# Mutating a nanobody against carboxymuconolactone decarboxylase

The target was a bacterial carboxymuconolactone decarboxylase: MKNQPPKRFTIFMDKYPEIANAYSALGDSVHKAGPLDEKTRALIKVAISGGARMEGAFHSHIKKARMLGVTREEVEHIVFLTLPTLGFPSMMTLLSWVEDLYKKK

The starting nanobody, numbered sequentially along its chain, was: QVQLVETGGGLVQPGGSLRLSCTASGFTFSNYDMNWVRQAPGKGLEWLSGIKPDAGSVSYADSVKGRFTISRDNAKNTLYLQMNSLQPDDTAVYFCARMQMWGFDGDYDFDEYWGQGTQVTVSS

Modelled complex:
Amino acid sequence: MKNQPPKRFTIFMDKYPEIANAYSALGDSVHKAGPLDEKTRALIKVAISGGARMEGAFHSHIKKARMLGVTREEVEHIVFLTLPTLGFPSMMTLLSWVEDLYKKK
Amino acid sequence: QVQLVETGGGLVQPGGSLRLSCTASGFTFSNYDMNWVRQAPGKGLEWLSGIKPDAGSVSYADSVKGRFTISRDNAKNTLYLQMNSLQPDDTAVYFCARMQMWGFDGDYDFDEYWGQGTQVTVSS
Repeated sequence: MKNQPPKRFTIFMDKYPEIANAYSALGDSVHKAGPLDEKTRALIKVAISGGARMEGAFHSHIKKARMLGVTREEVEHIVFLTLPTLGFPSMMTLLSWVEDLYKKK
Repeated sequence: QVQLVETGGGLVQPGGSLRLSCTASGFTFSNYDMNWVRQAPGKGLEWLSGIKPDAGSVSYADSVKGRFTISRDNAKNTLYLQMNSLQPDDTAVYFCARMQMWGFDGDYDFDEYWGQGTQVTVSS
């Protein structure tokens, strides 16, 4: 396995574990706070990260959603739902990010 | 460097049981969520189960609830998956993974680290 430098979050987790653990506990509480099921939460996280234009988070949430049985068609539908609010150029950007992820496998 | 090594796979008859182990090194194991993921032949990755650092919170995919049990021993840097009532469609390569699936996902891109996997084959 080739060595690559760890991502910024991994460096943070190793250096500041108390902060990282508290943040993780917060995330767990949010995750359990309501009645939405795992797939629905995953789809919403894709939409939030896409709407915020956070490409890394968007790809990460799509990968997680796929492992939960979310289809490409469902991800694309989320992207289409952004059009009336975000506009066509933004929607096309998100669509290109979906295409890039599925090419990379 | 992060290393995850799965063991415990093998051939088992339908209805049988296996216990998978994953030994971790190169990071503070007790600080991270750990997960089991499988890949059946010709299929995509399927997340099965996750466990929080303190082992107090676990989660399971519907397909394995009641049959599989995730656990961890932070003193031994080891993650476990007890698999009962195995059926032919559980045949897959099983991976140990350090990744964020639920709860702690934030807005950050996370490193994912995977083992090389262990083969589980369920066949009469």

Every structure and every rise or fall in binding came from computation, and none was checked by experiment.

## S59K + W102K

The first variant, S59K + W102K, was predicted to destabilize the complex severely. In the starting design, our baseline, CDR2 Ser59 hydrogen-bonded to target Glu38, and CDR3 Trp102 rested against target His31. With both lysines, the binder could not be placed reliably. Losing the aromatic ring may have hurt, but neither mutation was tested alone.

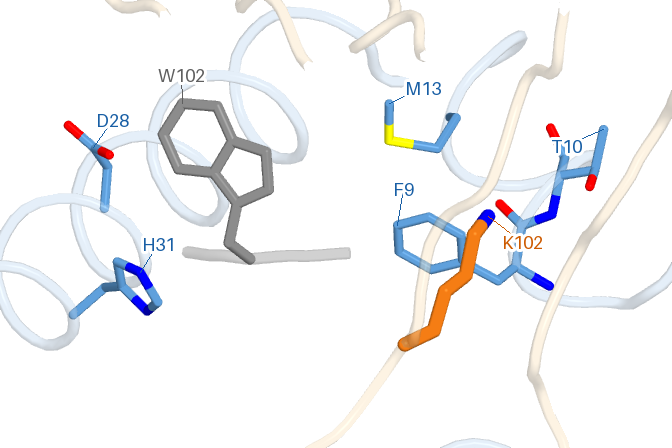
W102K overlaid on the baseline pose near target Asp28 and His31, with the old side chain gray, the new one orange and target residues blue. The close-ups each come from a single predicted structure, whose polar contacts are dashed; the text counts only contacts that most of the models share.

## Q100F + D107F

Computed binding went up with Q100F + D107F in CDR3, and this variant became the baseline. Binder position 100 kept its backbone hydrogen bond to target Lys64, while its new ring met target Phe9. Position 107 left target Met54 for Phe9 and Tyr23. Together, the phenylalanines probably suited this aromatic patch better than the polar side chains had.

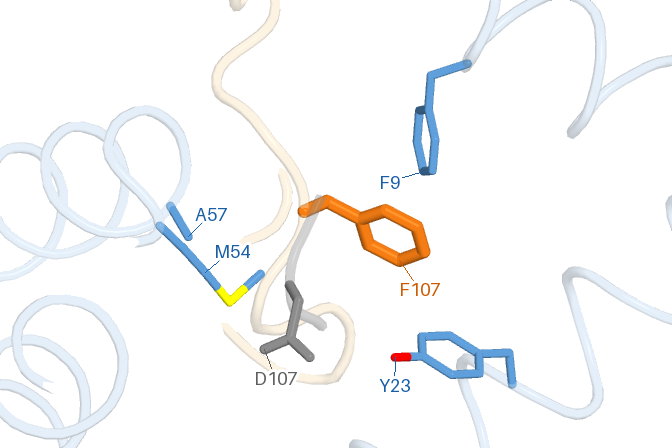
D107F with target Phe9, Tyr23 and Met54.

## Y32T + D33F

The CDR1 pair Y32T + D33F came out far behind in the prediction. Binder Tyr32 had lain against target Met13 and hydrogen-bonded to Asp14 and the Thr10 backbone; the shorter threonine made no lasting contact. Binder Phe33 reached target Ser24, but the pose shifted, and CDR3 lost packing against target His31, Lys45 and Leu68.

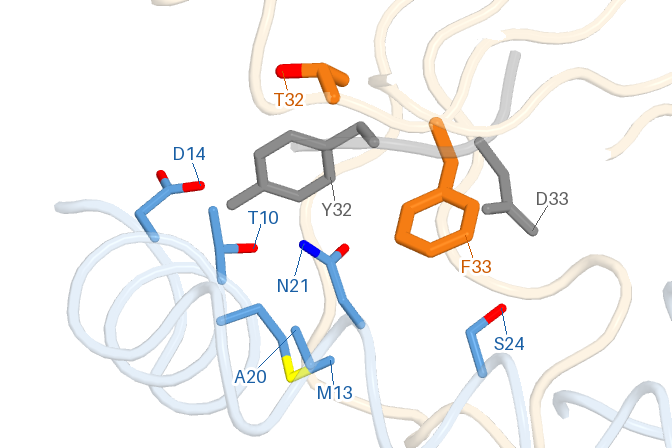
Y32T + D33F with target Met13, Asp14 and Ser24.

## Y32D + F100E + F107I

The calculation strongly disfavored Y32D + F100E + F107I and found no dependable pose. The variant removed both recently added rings from target Phe9 and put an acid at the position that had bonded to target Asp14. Lost packing and charge repulsion were both plausible causes.

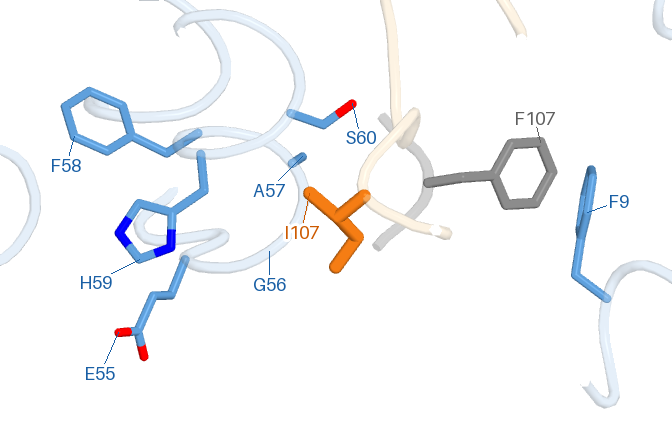
F107I overlaid on the baseline pose, with target Phe9, Gly56 and Ala57.

## D111G

For D111G alone, the predicted effect was strongly negative. CDR3 Asp111 had leaned on target Lys7, and without it the binding arrangement became uncertain. Glycine may have cost a favorable charge near that lysine, or made the loop too flexible.

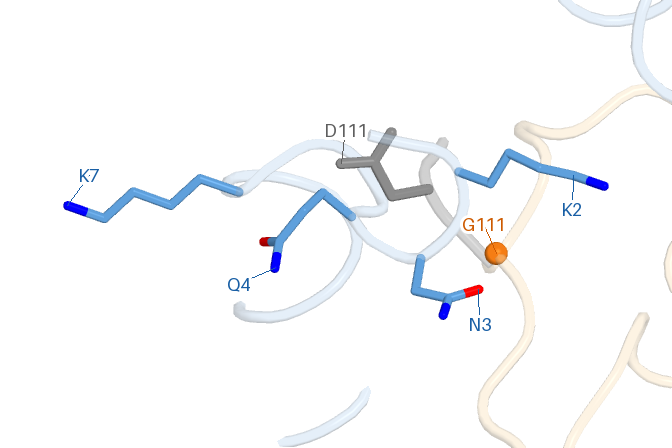
D111G with target Asn3, Gln4 and Lys7.

## K52N

With K52N in CDR2, computed binding went down. Binder Lys52 had hydrogen-bonded to target Ser24 and lain against Asp28, which asparagine only grazed. Binder Asp33 also ended up close to that target acid, suggesting that a long, positive side chain helped offset the neighboring negative charges.

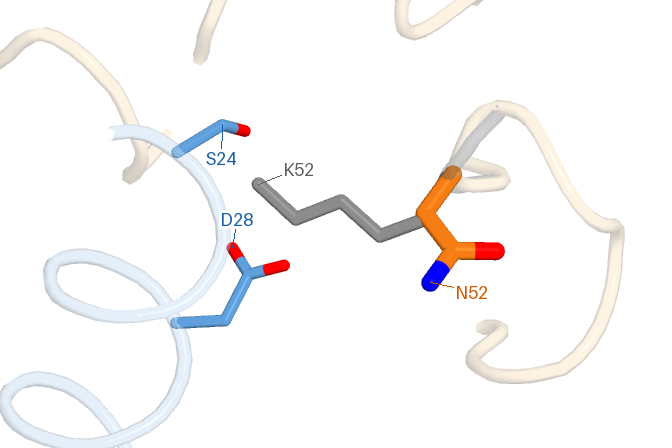
K52N with target Ser24 and Asp28.

## G103T

G103T was predicted to destabilize the complex greatly. CDR3 Gly103 had skimmed the target helix at Tyr23, Ser24, Gly27 and Asp28. Threonine gained contact with Ser24, but binder Trp102 lost its hydrogen bond to target Asp28, and binder Phe107 parted from target Tyr23. A branched side chain apparently could not fit without disturbing the loop.

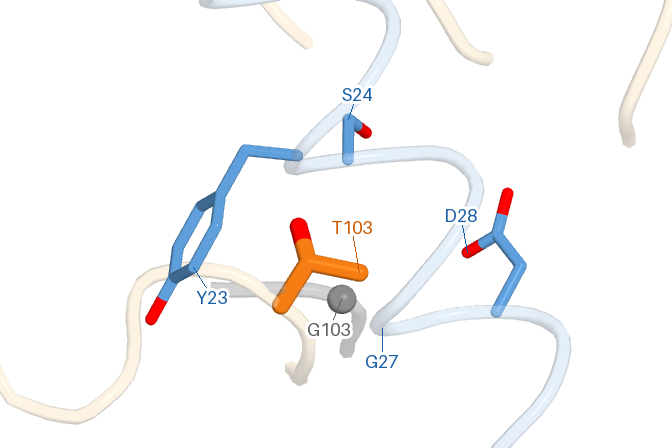
G103T with target Tyr23, Ser24, Gly27 and Asp28.

## Y32T + K52H + E112V

Y32T + K52H + E112V fell far behind the baseline in the prediction. The binder adopted a different pose, with its His52 at target Lys32 and Gly34, and its CDR3 Val112 on target Met67. Binder Thr32 again found no steady partner. The new contacts seemingly could not replace those that Tyr32 and Lys52 had supplied.

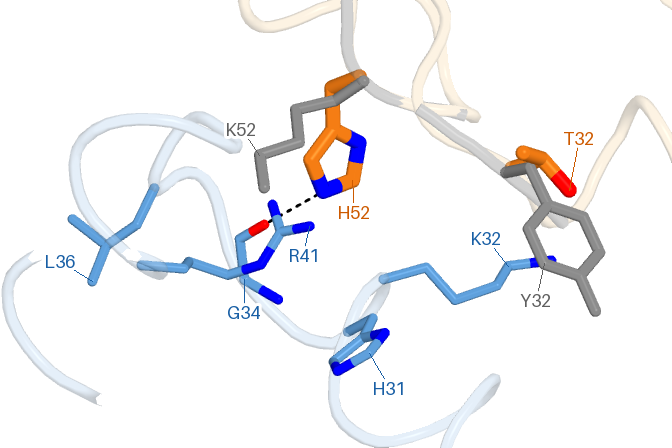
K52H and Y32T near target His31, Lys32 and Gly34, with the old binder overlaid on the new pose.

## Y32F + S57Y + E112I

Computed binding dropped sharply with Y32F + S57Y + E112I, and no trustworthy pose emerged. Binder Phe32 lacked tyrosine's hydroxyl for bonding to target Asp14, while a bulky ring replaced CDR2 Ser57, which had hydrogen-bonded to target Lys32. Binder Glu112 had only brushed target Lys63, but any of the mutations could have contributed.

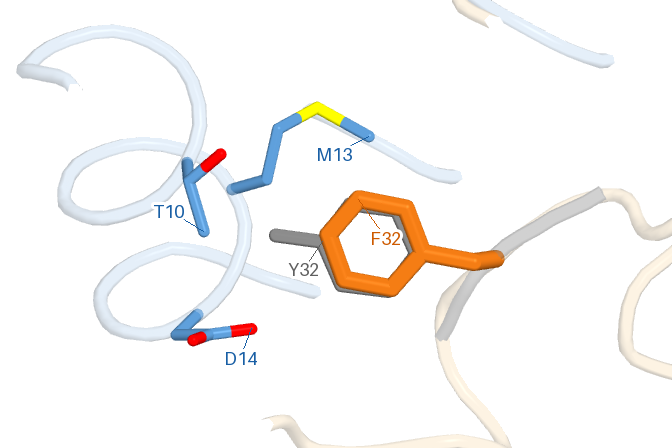
Y32F overlaid on the baseline pose, with target Thr10, Met13 and Asp14.

## S57R + F107T + Y108W

S57R + F107T + Y108W was heavily disfavored by the calculation, which left the pose unresolved. Judging from the baseline, binder Arg57 might have repelled target Lys32, and Thr107 offered no ring to target Phe9 and Tyr23. Tryptophan might also have been too large where binder Tyr108 met target Gly56.

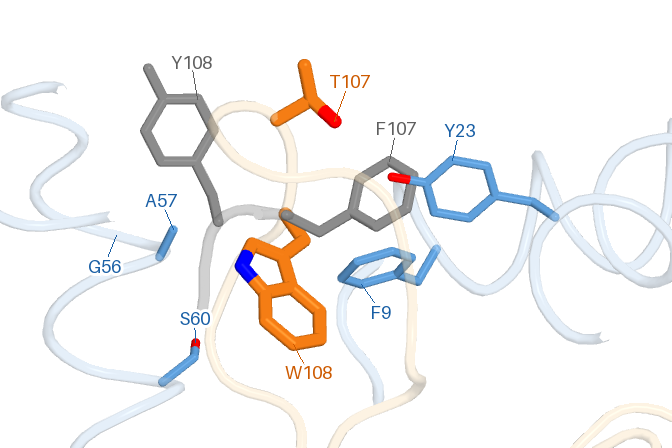
Y108W and F107T with target Phe9, Tyr23 and Gly56.

## W102Q + D105Y

The predicted effect of W102Q + D105Y was large and negative, with no reliable placement of the binder. Its Trp102 had engaged target Asp28 and His31, while its Asp105 had touched target His61 and formed a salt bridge with Lys45. Giving up both the indole and the charge probably removed important CDR3 anchors.

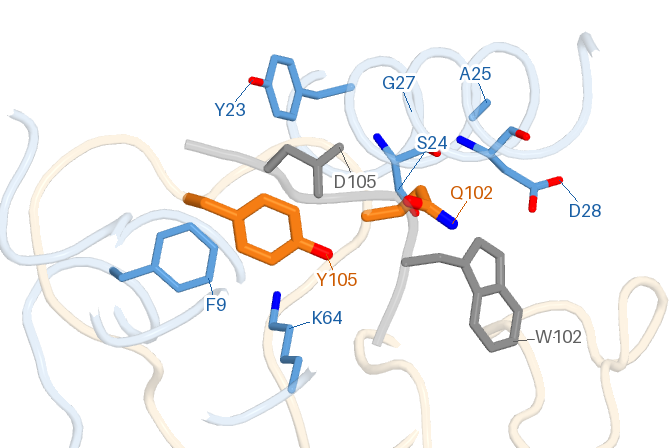
W102Q + D105Y overlaid on the baseline pose, with target Tyr23, Asp28 and Lys64.

## D109G + Y113W

D109G + Y113W, both in CDR3, sent computed binding far down. Binder Asp109 had no stable contact in the baseline, and neither did glycine. Trp113 settled against target Asn3 and Gln4, but binder Phe107 lost target Tyr23, and binder Asp111 lost target Lys7. These changes did not clearly explain so large a drop.

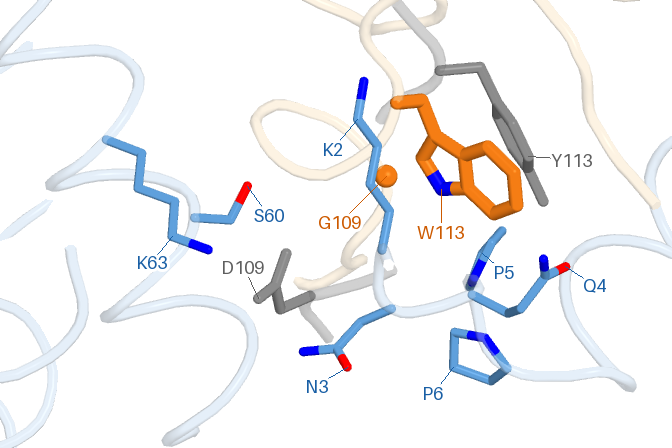
D109G + Y113W with target Asn3, Gln4, Ser60 and Lys63.

## D105N + G106I

The prediction put D105N + G106I far behind and gave no convincing pose. Neutral asparagine could not preserve the salt bridge to target Lys45. Isoleucine may also have crowded the spot where binder Gly106 had passed close to target Met54, Ala57 and His61.

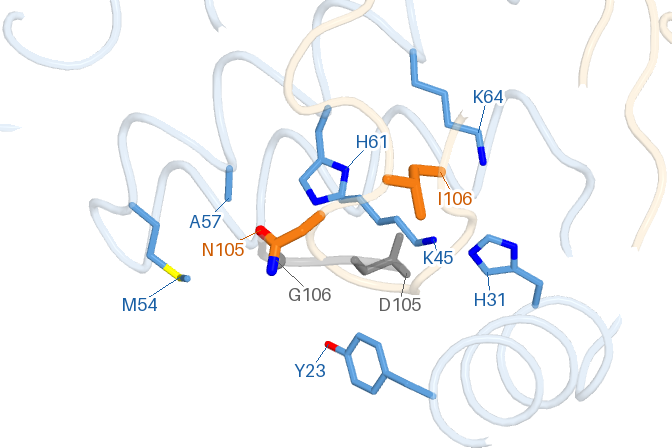
D105N + G106I with target Lys45, Met54, Ala57 and His61.

## K52N + G103M

K52N + G103M was predicted to be strongly destabilizing, and the binder's position was left in doubt. K52N alone had been less damaging, so methionine probably added to the harm. That fitted the idea of little room between binder Gly103 and the target helix.

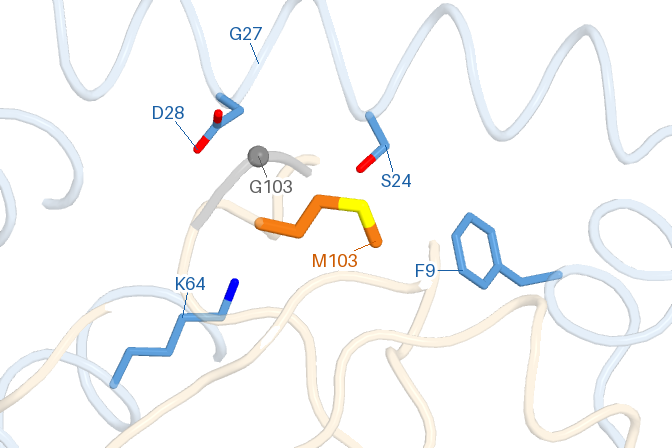
G103M overlaid on the baseline pose, with target Ser24, Gly27 and Asp28.

## M99F

M99F in CDR3 was favored by the calculation and joined Q100F + D107F in the baseline. Like methionine, binder Phe99 sat against target Met67, although framework Trp114 lost its contact there. A rigid ring may have fitted that sulfur-containing side chain better, but the contacts alone did not explain the gain.

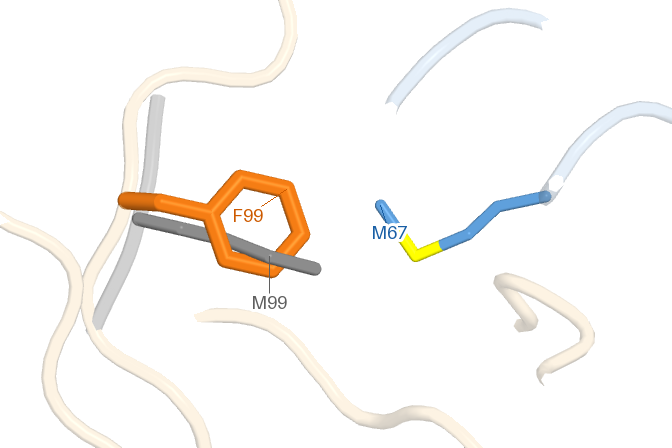
M99F with target Met67.

## Y32R + Y108P + F110P

Y32R + Y108P + F110P came out ahead in the prediction and was kept. At binder position 32, arginine gave up packing against target Met13 but formed a salt bridge with Asp14. Binder Pro108 and Pro110 retained the contacts with target Gly56 and Phe9, respectively.

Between the prolines, binder Asp109 gained a hydrogen bond to target Ser60 and a salt bridge with Lys63. A stiffer loop may have held it in place, though no mutation could be credited separately.

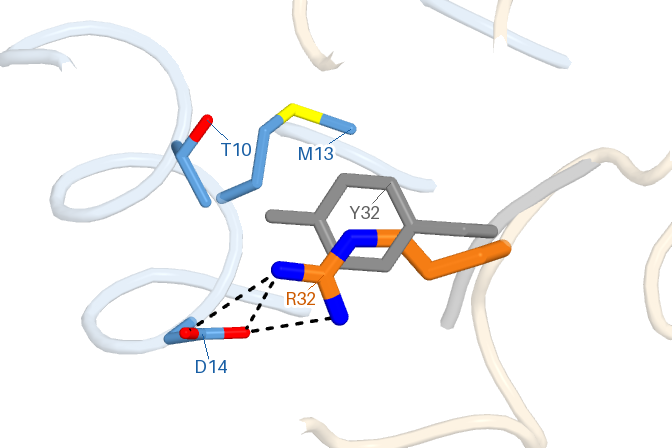
Y32R with target Thr10, Met13 and Asp14.

## Y32R + M99F + Q100F + D107F + Y108P + F110P

The best design overall carried these six mutations: QVQLVETGGGLVQPGGSLRLSCTASGFTFSNRDMNWVRQAPGKGLEWLSGIKPDAGSVSYADSVKGRFTISRDNAKNTLYLQMNSLQPDDTAVYFCARFFMWGFDGFPDPDEYWGQGTQVTVSS

It finished far ahead of the starting nanobody in predicted binding, with a confidently modelled interface.

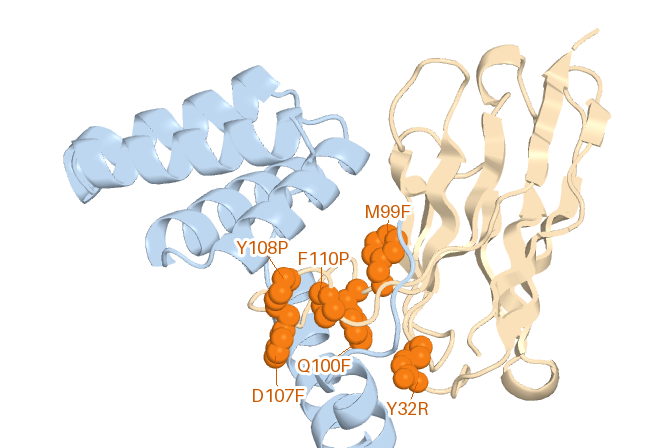
The final complex, with the target pale blue, the binder pale orange and the mutated side chains as orange spheres.

What did this target want from a binder? The predictions favored aromatic CDR3 residues at 100, 104 and 107 around target Phe9, Met13 and Tyr23, although Phe104 was never varied. Binder Phe99, Met101 and framework Trp47 covered another nonpolar patch at target Met67 and Leu68, while binder Trp102 engaged target Asp28 and His31.

Around that packing, they favored complementary charges: binder Arg32 with target Asp14, and likewise Lys52 with Asp28, Asp105 with Lys45, and Asp109 with Lys63. Binder position 32 appeared to need a long hydrogen-bond donor, and prolines were accommodated at 108 and 110.

The clearest things to avoid in the binder, each disfavored as a single mutation, were added bulk at Gly103, glycine at 111 and a short, neutral residue at 52. Replacing Trp102 or Asp105 was also disfavored, though only ever tested alongside other mutations.